# Shaping a minibinder against a BppU domain protein

The starting design is a 94-residue minibinder that lays one strand and two helices against a BppU N-terminal domain-containing protein from Halobacillus.

Target sequence: MQTILRFRQGDTRDAIKAVLKKDGNPVNLTGKTVLFYMSNGVEGYAEVIDAAAGVVMYPVEESMTTEEGVFYAEFKVVHEDGRKSTYPNNGFIPIRVIKGVK

Starting design: DNYGYKELDLDANHKEMSEEDEEKFAKYFKIFEKMMKEFYELEEDEYEKVEEAIEIIDELVEEAGKIASFQSIVNLFELLKEEMEEYLEEKEEQ

Computed backbone of the complex, before any changes:
């Protein structure tokens, strides 16, 4: 089941927290780099909160919530050999930024 | 850490899609992108186009929703539909 992310335009107090799994098992992120990509062009390094449990966090940046609309995103893990794996593997993280009053 | 966390469990990665399903997913995604672009480029008072688009989304969601691995594109279509419905409701209040 996919989780939908919803933000208000201009919000920066939130963070995305994700558990990365493969075949139902948490991915061990020890020694690996995790990147976040969003369809509006935002990209950056995710913070690894619990490497053994596959837990990452991406703080919401102003550029992520400046424009209202529908967007999509993904995480990529860069392994030591330079190979990449994408989460979710067969889709995207759906995002809605809802228009703010100001 | 005083963040309001938006928590994801990305457990949709249990198995990779077949080549056939990847092609179907890509076709739905192209349709989604086209419909999204057309909606955001709408001029004023194009309500019939939005109503027609919602009907199309309902059909696509029903079709794609039969495939469990397609939930993310179903969710994207439903988000776009939510925005379209709000567009229509906003105009009705005027």
């Amino acid at each position: 089941m996919q989780t939908i992310l919803r933000f208000r335009q201009g919000d920066t107090r939130d963070a995305i927290k994700a558990v990365l799994k493969k075949d139902g098992n948490p991915v061990n992120l020890t020694g690996k780099t995790v990147l976040f990509y969003m369809s509006n062009g935002v990209e950056g390094y995710a913070e690894v909160i619990d490497a053994a449990a596959g837990v990452v966090m991406y703080p919401v940046e102003e550029s992520m919530t400046t424009e209202e609309g529908v967007f999509y995103a993904e995480f990529k893990v860069v392994h030591e050999d330079g190979r990449k794996s994408t989460y979710p593997n067969n889709g995207f993280i759906p995002i809605r930024v809802i228009k703010g009053v100001k | 850490d005083n963040y309001g966390y938006k928590e994801l469990d990305l457990d949709a990665n249990h198995k990779e899609m077949s080549e056939e399903d990847e092609e179907k997913f890509a076709k739905y995604f192209k349709i989604f992108e086209k419909m999204m672009k057309e909606f955001y480029e709408l001029e004023e008072d194009e309500y019939e186009k939005v109503e027609e688009a919602i009907e199309i989304i309902d059909e696509l969601v029903e079709e794609a929703g039969k495939i469990a691995s397609f939930q993310s594109i179903v969710n994207l279509f439903e988000l776009l539909k939510e925005e379209m419905e709000e567009y229509l409701e906003e105009k009705e209040e005027q």

The binder's strand pairs, backbone to backbone, with target A15, K17 and V19, tucking its own L8 and L10 among hydrophobic side chains. Its first and third helices cover target V70, Y72, F92 and P94, while binder E82 and E86 form salt bridges with target R96. Every structure and outcome here comes from computational prediction and assessment of the interface, not from measurement.

## The paired strand and the third helix

What happens when H14->I in the binder's strand is combined with L79->W in its third helix? Computed binding drops sharply. H14 originally touches target D23, and L79 nestles among target I4, V70, P94, I95 and R96. The variant cannot be placed reliably. Tryptophan may be too bulky, but neither mutation is tested alone.

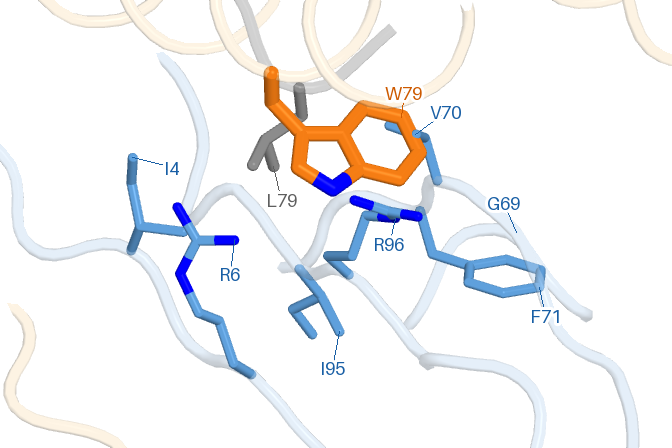
L79->W overlaid on the earlier pose near target I4, V70 and R96, with the old side chain gray, the new one orange and target residues blue. Each close-up shows one of several predicted models, with close polar atoms joined by dashes; the description keeps to bonds found in a majority of the models.

How does the strand respond to L10->Q? The mutation is predicted to be harmful. Leucine fills a hydrophobic pocket that includes target L20, F75, Y87 and P88. Glutamine leaves those residues and hydrogen-bonds to the backbone of target T3 as the strand pairing slips, suggesting that a polar amide suits the pocket poorly.

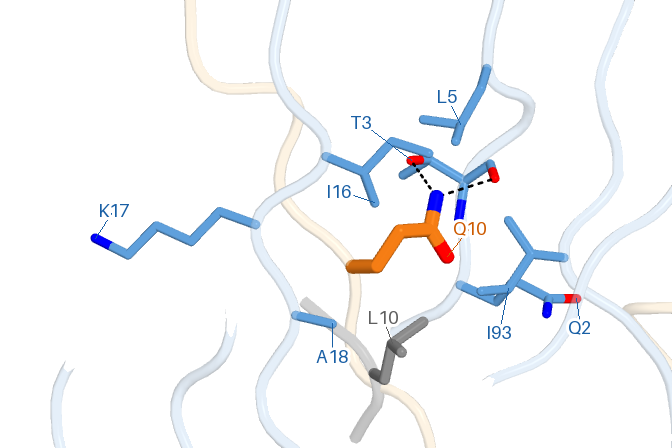
L10->Q near target T3, L5, A18 and I93, with the old binder overlaid on the new pose.

Does N75->T in the third helix make a difference? It is predicted to be harmless but brings no gain, so it is not kept. Threonine rests against target I4 and P94, just as the similarly sized asparagine does.

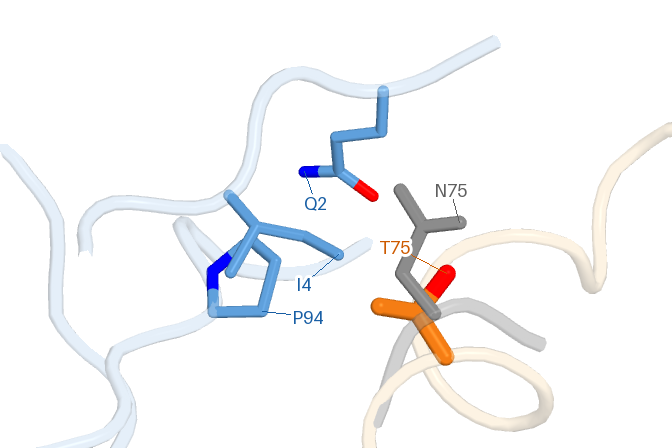
N75->T beside target Q2, I4 and P94.

What about L8->P in the strand with E82->L in the third helix? The pair is predicted to be very harmful, and no dependable pose emerges. L8 normally pairs with target K17 and V19, and proline lacks the backbone NH that such pairing uses. Leucine, meanwhile, cannot replace E82's salt bridges to target R6 and R96. Either loss could matter.

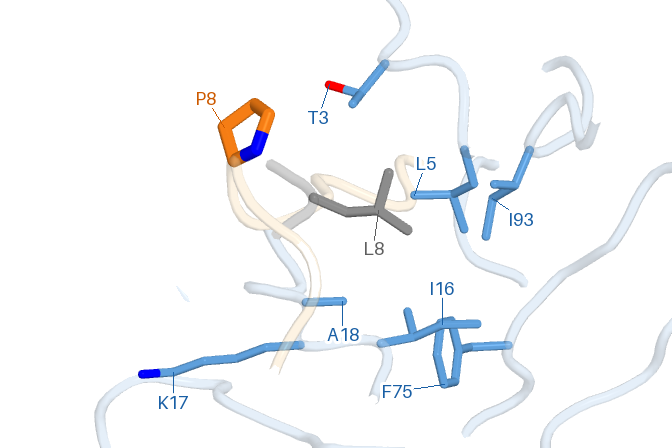
L8->P overlaid on the earlier pose, near target L5, I16, K17 and I93.

How do E7->D, N13->F, L76->F and E82->Q fare together? Computed binding falls steeply. In the running best, E7 touches target K17, N13 only grazes the target, L76 sits on target Y72 and P94, and E82 makes its salt bridges. Crowding or lost charge may be responsible, but without a trustworthy pose the cause stays open.

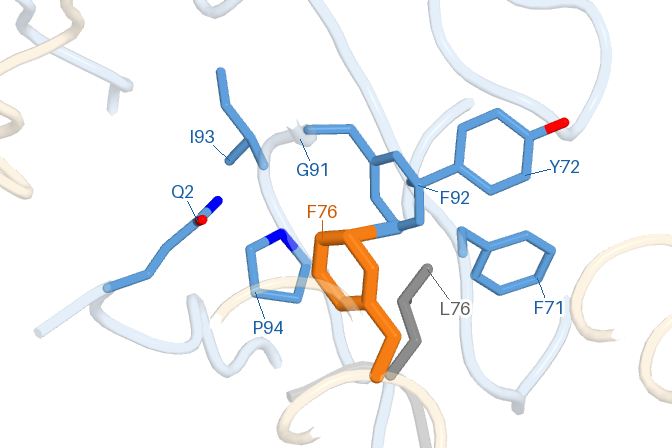
L76->F beside target Y72, F92 and P94.

What follows from N13->D with L79->M? Computed binding goes far down, and the binder's placement becomes uncertain. N13 only brushes target D23, N89 and N90, and methionine preserves the hydrophobic character of L79, so the original contacts do not explain so large a loss.

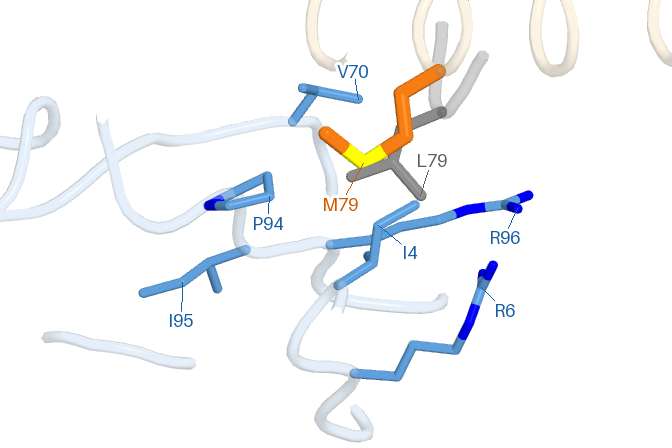
L79->M among target I4, V70, P94 and R96.

## The helical face

What does S72->G do in the third helix? It lowers computed binding. Serine lies against target G91 and F92 and hydrogen-bonds to the F92 backbone, whereas glycine hardly reaches them. Binder N75 also loses its packing, so the serine hydroxyl plausibly helps seat this helix.

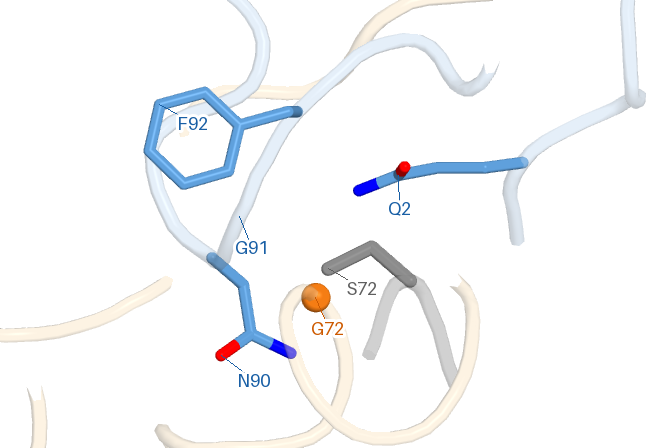
S72->G near target N90, G91 and F92.

And F32->H with Y40->F in the first helix? Together they are predicted to be strongly harmful, leaving no reliable pose. F32 covers target V70 and Y72, while Y40 hydrogen-bonds to the V70 backbone. Histidine is more polar and phenylalanine lacks tyrosine's hydroxyl, so either could loosen this patch.

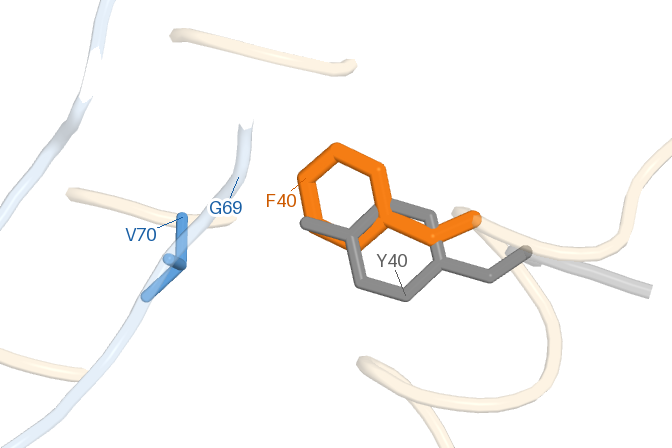
Y40->F beside target G69 and V70.

Where do H14->E, E16->P, L79->M and E83->K lead? Computed binding goes down. On the helix, M79 retains leucine's contacts and K83 trades target R96 for a salt bridge with target E68. P16 scarcely meets the target. E14 gains a backbone hydrogen bond to target D23 but brings two negative charges together, one possible cost.

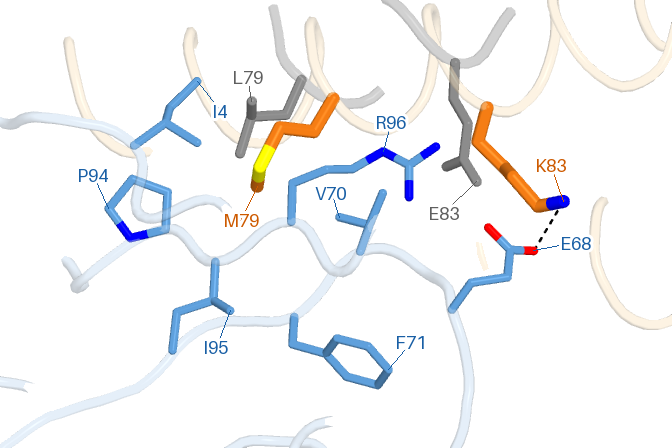
L79->M and E83->K near target E68, V70 and R96.

## Along the strand to the target's loops

What is the effect of E7->P? It is predicted to be harmful. Proline still touches target K17, but binder G4 and K6 lose hydrogen bonds to target A15 and R6, respectively. The rigid ring probably distorts the beginning of the strand.

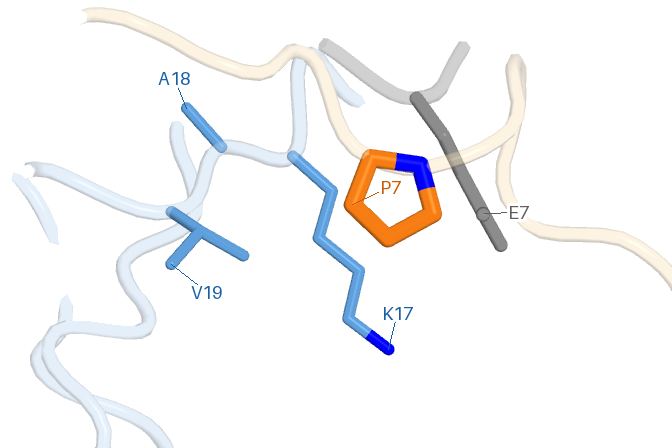
E7->P beside target K17, A18 and V19.

How much does N13->H matter alone? Computed binding plunges, with no convincing pose. Asparagine's faint contacts with target D23, N89 and N90 do not explain this, although there may be too little room for a ring.

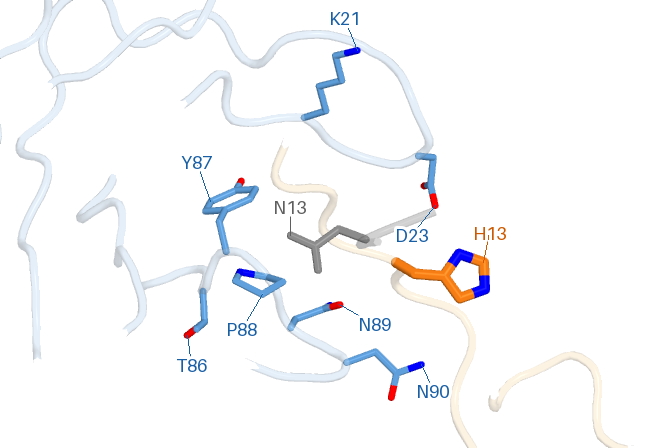
N13->H near target D23, N89 and N90.

What about H14->S, one position along? Computed binding goes up, and this variant replaces the starting design as the running best. Histidine merely leans on target D23, whereas serine hydrogen-bonds to it through both backbone and side chain. A small, neutral donor seems to suit this acidic loop.

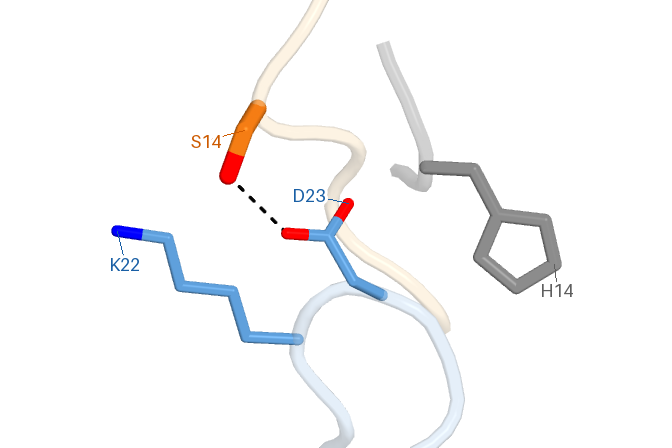
H14->S beside target K22 and D23, with the old binder overlaid on the new pose.

## The edges of the interface

What comes of adding D1->N and E83->M? The pair is predicted to be helpful, and both are carried forward. Binder position 1 makes no lasting contact in either form. E83 touches target R96 but lies near the like-charged target E68, while methionine keeps the R96 contact and adds target G69 and V70. Exchanging repulsion for packing is the likely benefit, though it is not isolated.

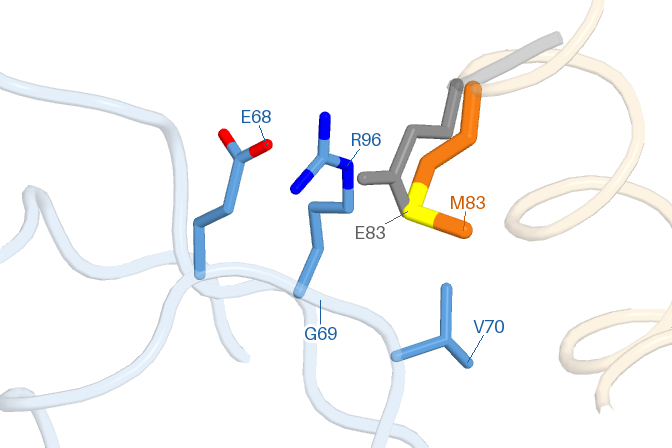
E83->M among target E68, G69, V70 and R96.

How does the running best take Y5->H, D9->H, F32->I and E86->D? Its computed binding declines, so none is kept. H5 loses tyrosine's packing on target A15, K17 and M57, and I32 loses touch with target V70 and Y72. H9 swaps a salt bridge to target K21 for a hydrogen bond, while D86 still bridges to target R96. The lost aromatic packing is a plausible cause.

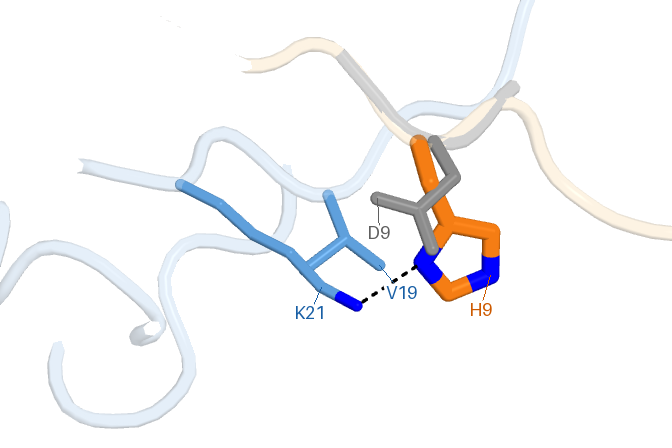
D9->H beside target V19 and K21.

## The strand and its neighbouring surfaces

What happens with K6->R, D9->L, N13->D and N75->D? Computed binding rises, and all four enter the running best. The strand slides by two residues: binder R6 pairs with target R13 and A15, where K6 paired with A15 and K17. L9 gives up the salt bridge to target K21, touches target M1 and K17, and pairs with the backbone of target Q2.

Binder D13 exchanges a hydrogen bond to target N89 for bonds to the backbone of target D23 and G24, while D75 stays on target I4 and P94. No single mutation can take the credit. N13->D also appeared in a much poorer variant, so its effect may depend on its surroundings.

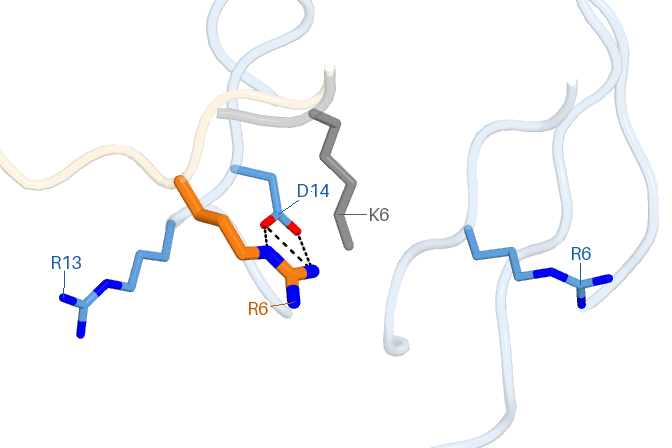
K6->R near target R6, R13 and D14, with the old binder overlaid on the new pose.

What do L10->W, D11->Y, E22->S and E82->D bring? They are predicted to be very harmful and are discarded. W10 keeps its strand pairing and reaches target P88 and P94 but leaves target A18. Y11 forfeits the salt bridge to target K21, D82 loses the one to target R6, and S22 drops a marginal contact with target N90. Binder L9 also unpairs from target Q2. The added bulk apparently cannot offset these losses.

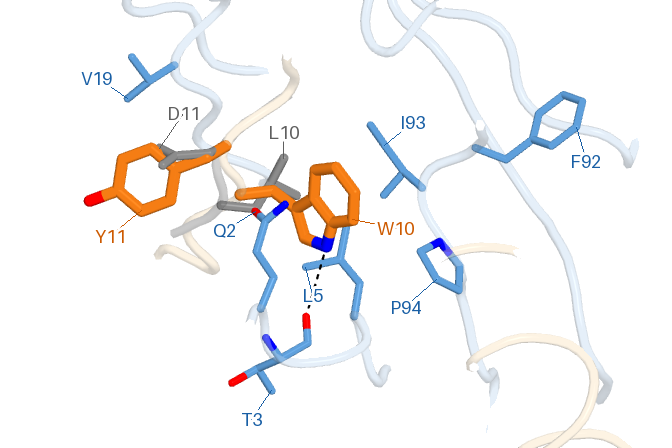
L10->W and D11->Y near target Q2, L5, V19 and I93.

How do A12->V in the strand and M36->N in the first helix perform? Computed binding goes up, and both are kept. Alanine packs only against target Y87. Valine keeps the same backbone pairing and also reaches target L20, F75, P88 and I93, the pocket that binder L10 occupied at the start. N36 replaces packing on target V70 with a hydrogen bond to its backbone, as binder Y40 loses its own. Refilling the pocket is an appealing explanation, though the mutations are not separated.

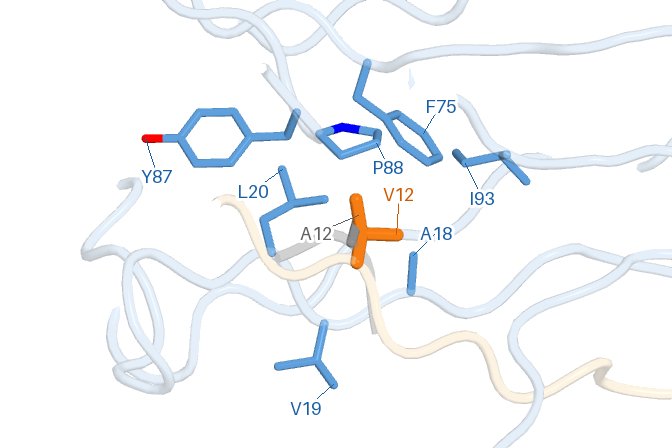
A12->V among target L20, F75, Y87, P88 and I93.

## The whole interface

The best design overall carries D1->N, K6->R, D9->L, A12->V, N13->D, H14->S, M36->N, N75->D and E83->M. Its computed binding is far above that of the start, and its interface is predicted with confidence.

Final design: NNYGYRELLLDVDSKEMSEEDEEKFAKYFKIFEKMNKEFYELEEDEYEKVEEAIEIIDELVEEAGKIASFQSIVDLFELLKEMMEEYLEEKEEQ

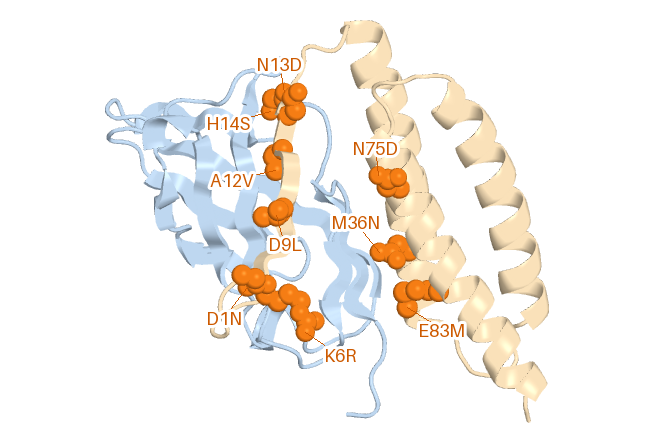
The final complex, with the target pale blue, the binder pale orange and side chains that differ from the start as orange spheres.

The predictions favor a binder strand paired along target R13 to D23, with aliphatic side chains at binder positions 8, 10 and 12, one of them filling the pocket around target L20, F75 and Y87. They also favor an acid at 11 facing target K21 and a small hydrogen-bonding residue at 14.

On the helices, the favored design keeps aromatic rings at 25, 29 and 32 over target F92, Y72 and V70, and serine at 72 against the target backbone. Leucine or methionine supplies the packing at 76, 79 and 83, and glutamates at 82 and 86 reach the target's arginines. The predictions argue against proline in the strand, glutamine at 10, histidine at 13 and glycine at 72. Less certainly, because those mutations came in groups, they discourage large rings at 10, 76 and 79, and acids at 14 and 83 beside target D23 and E68.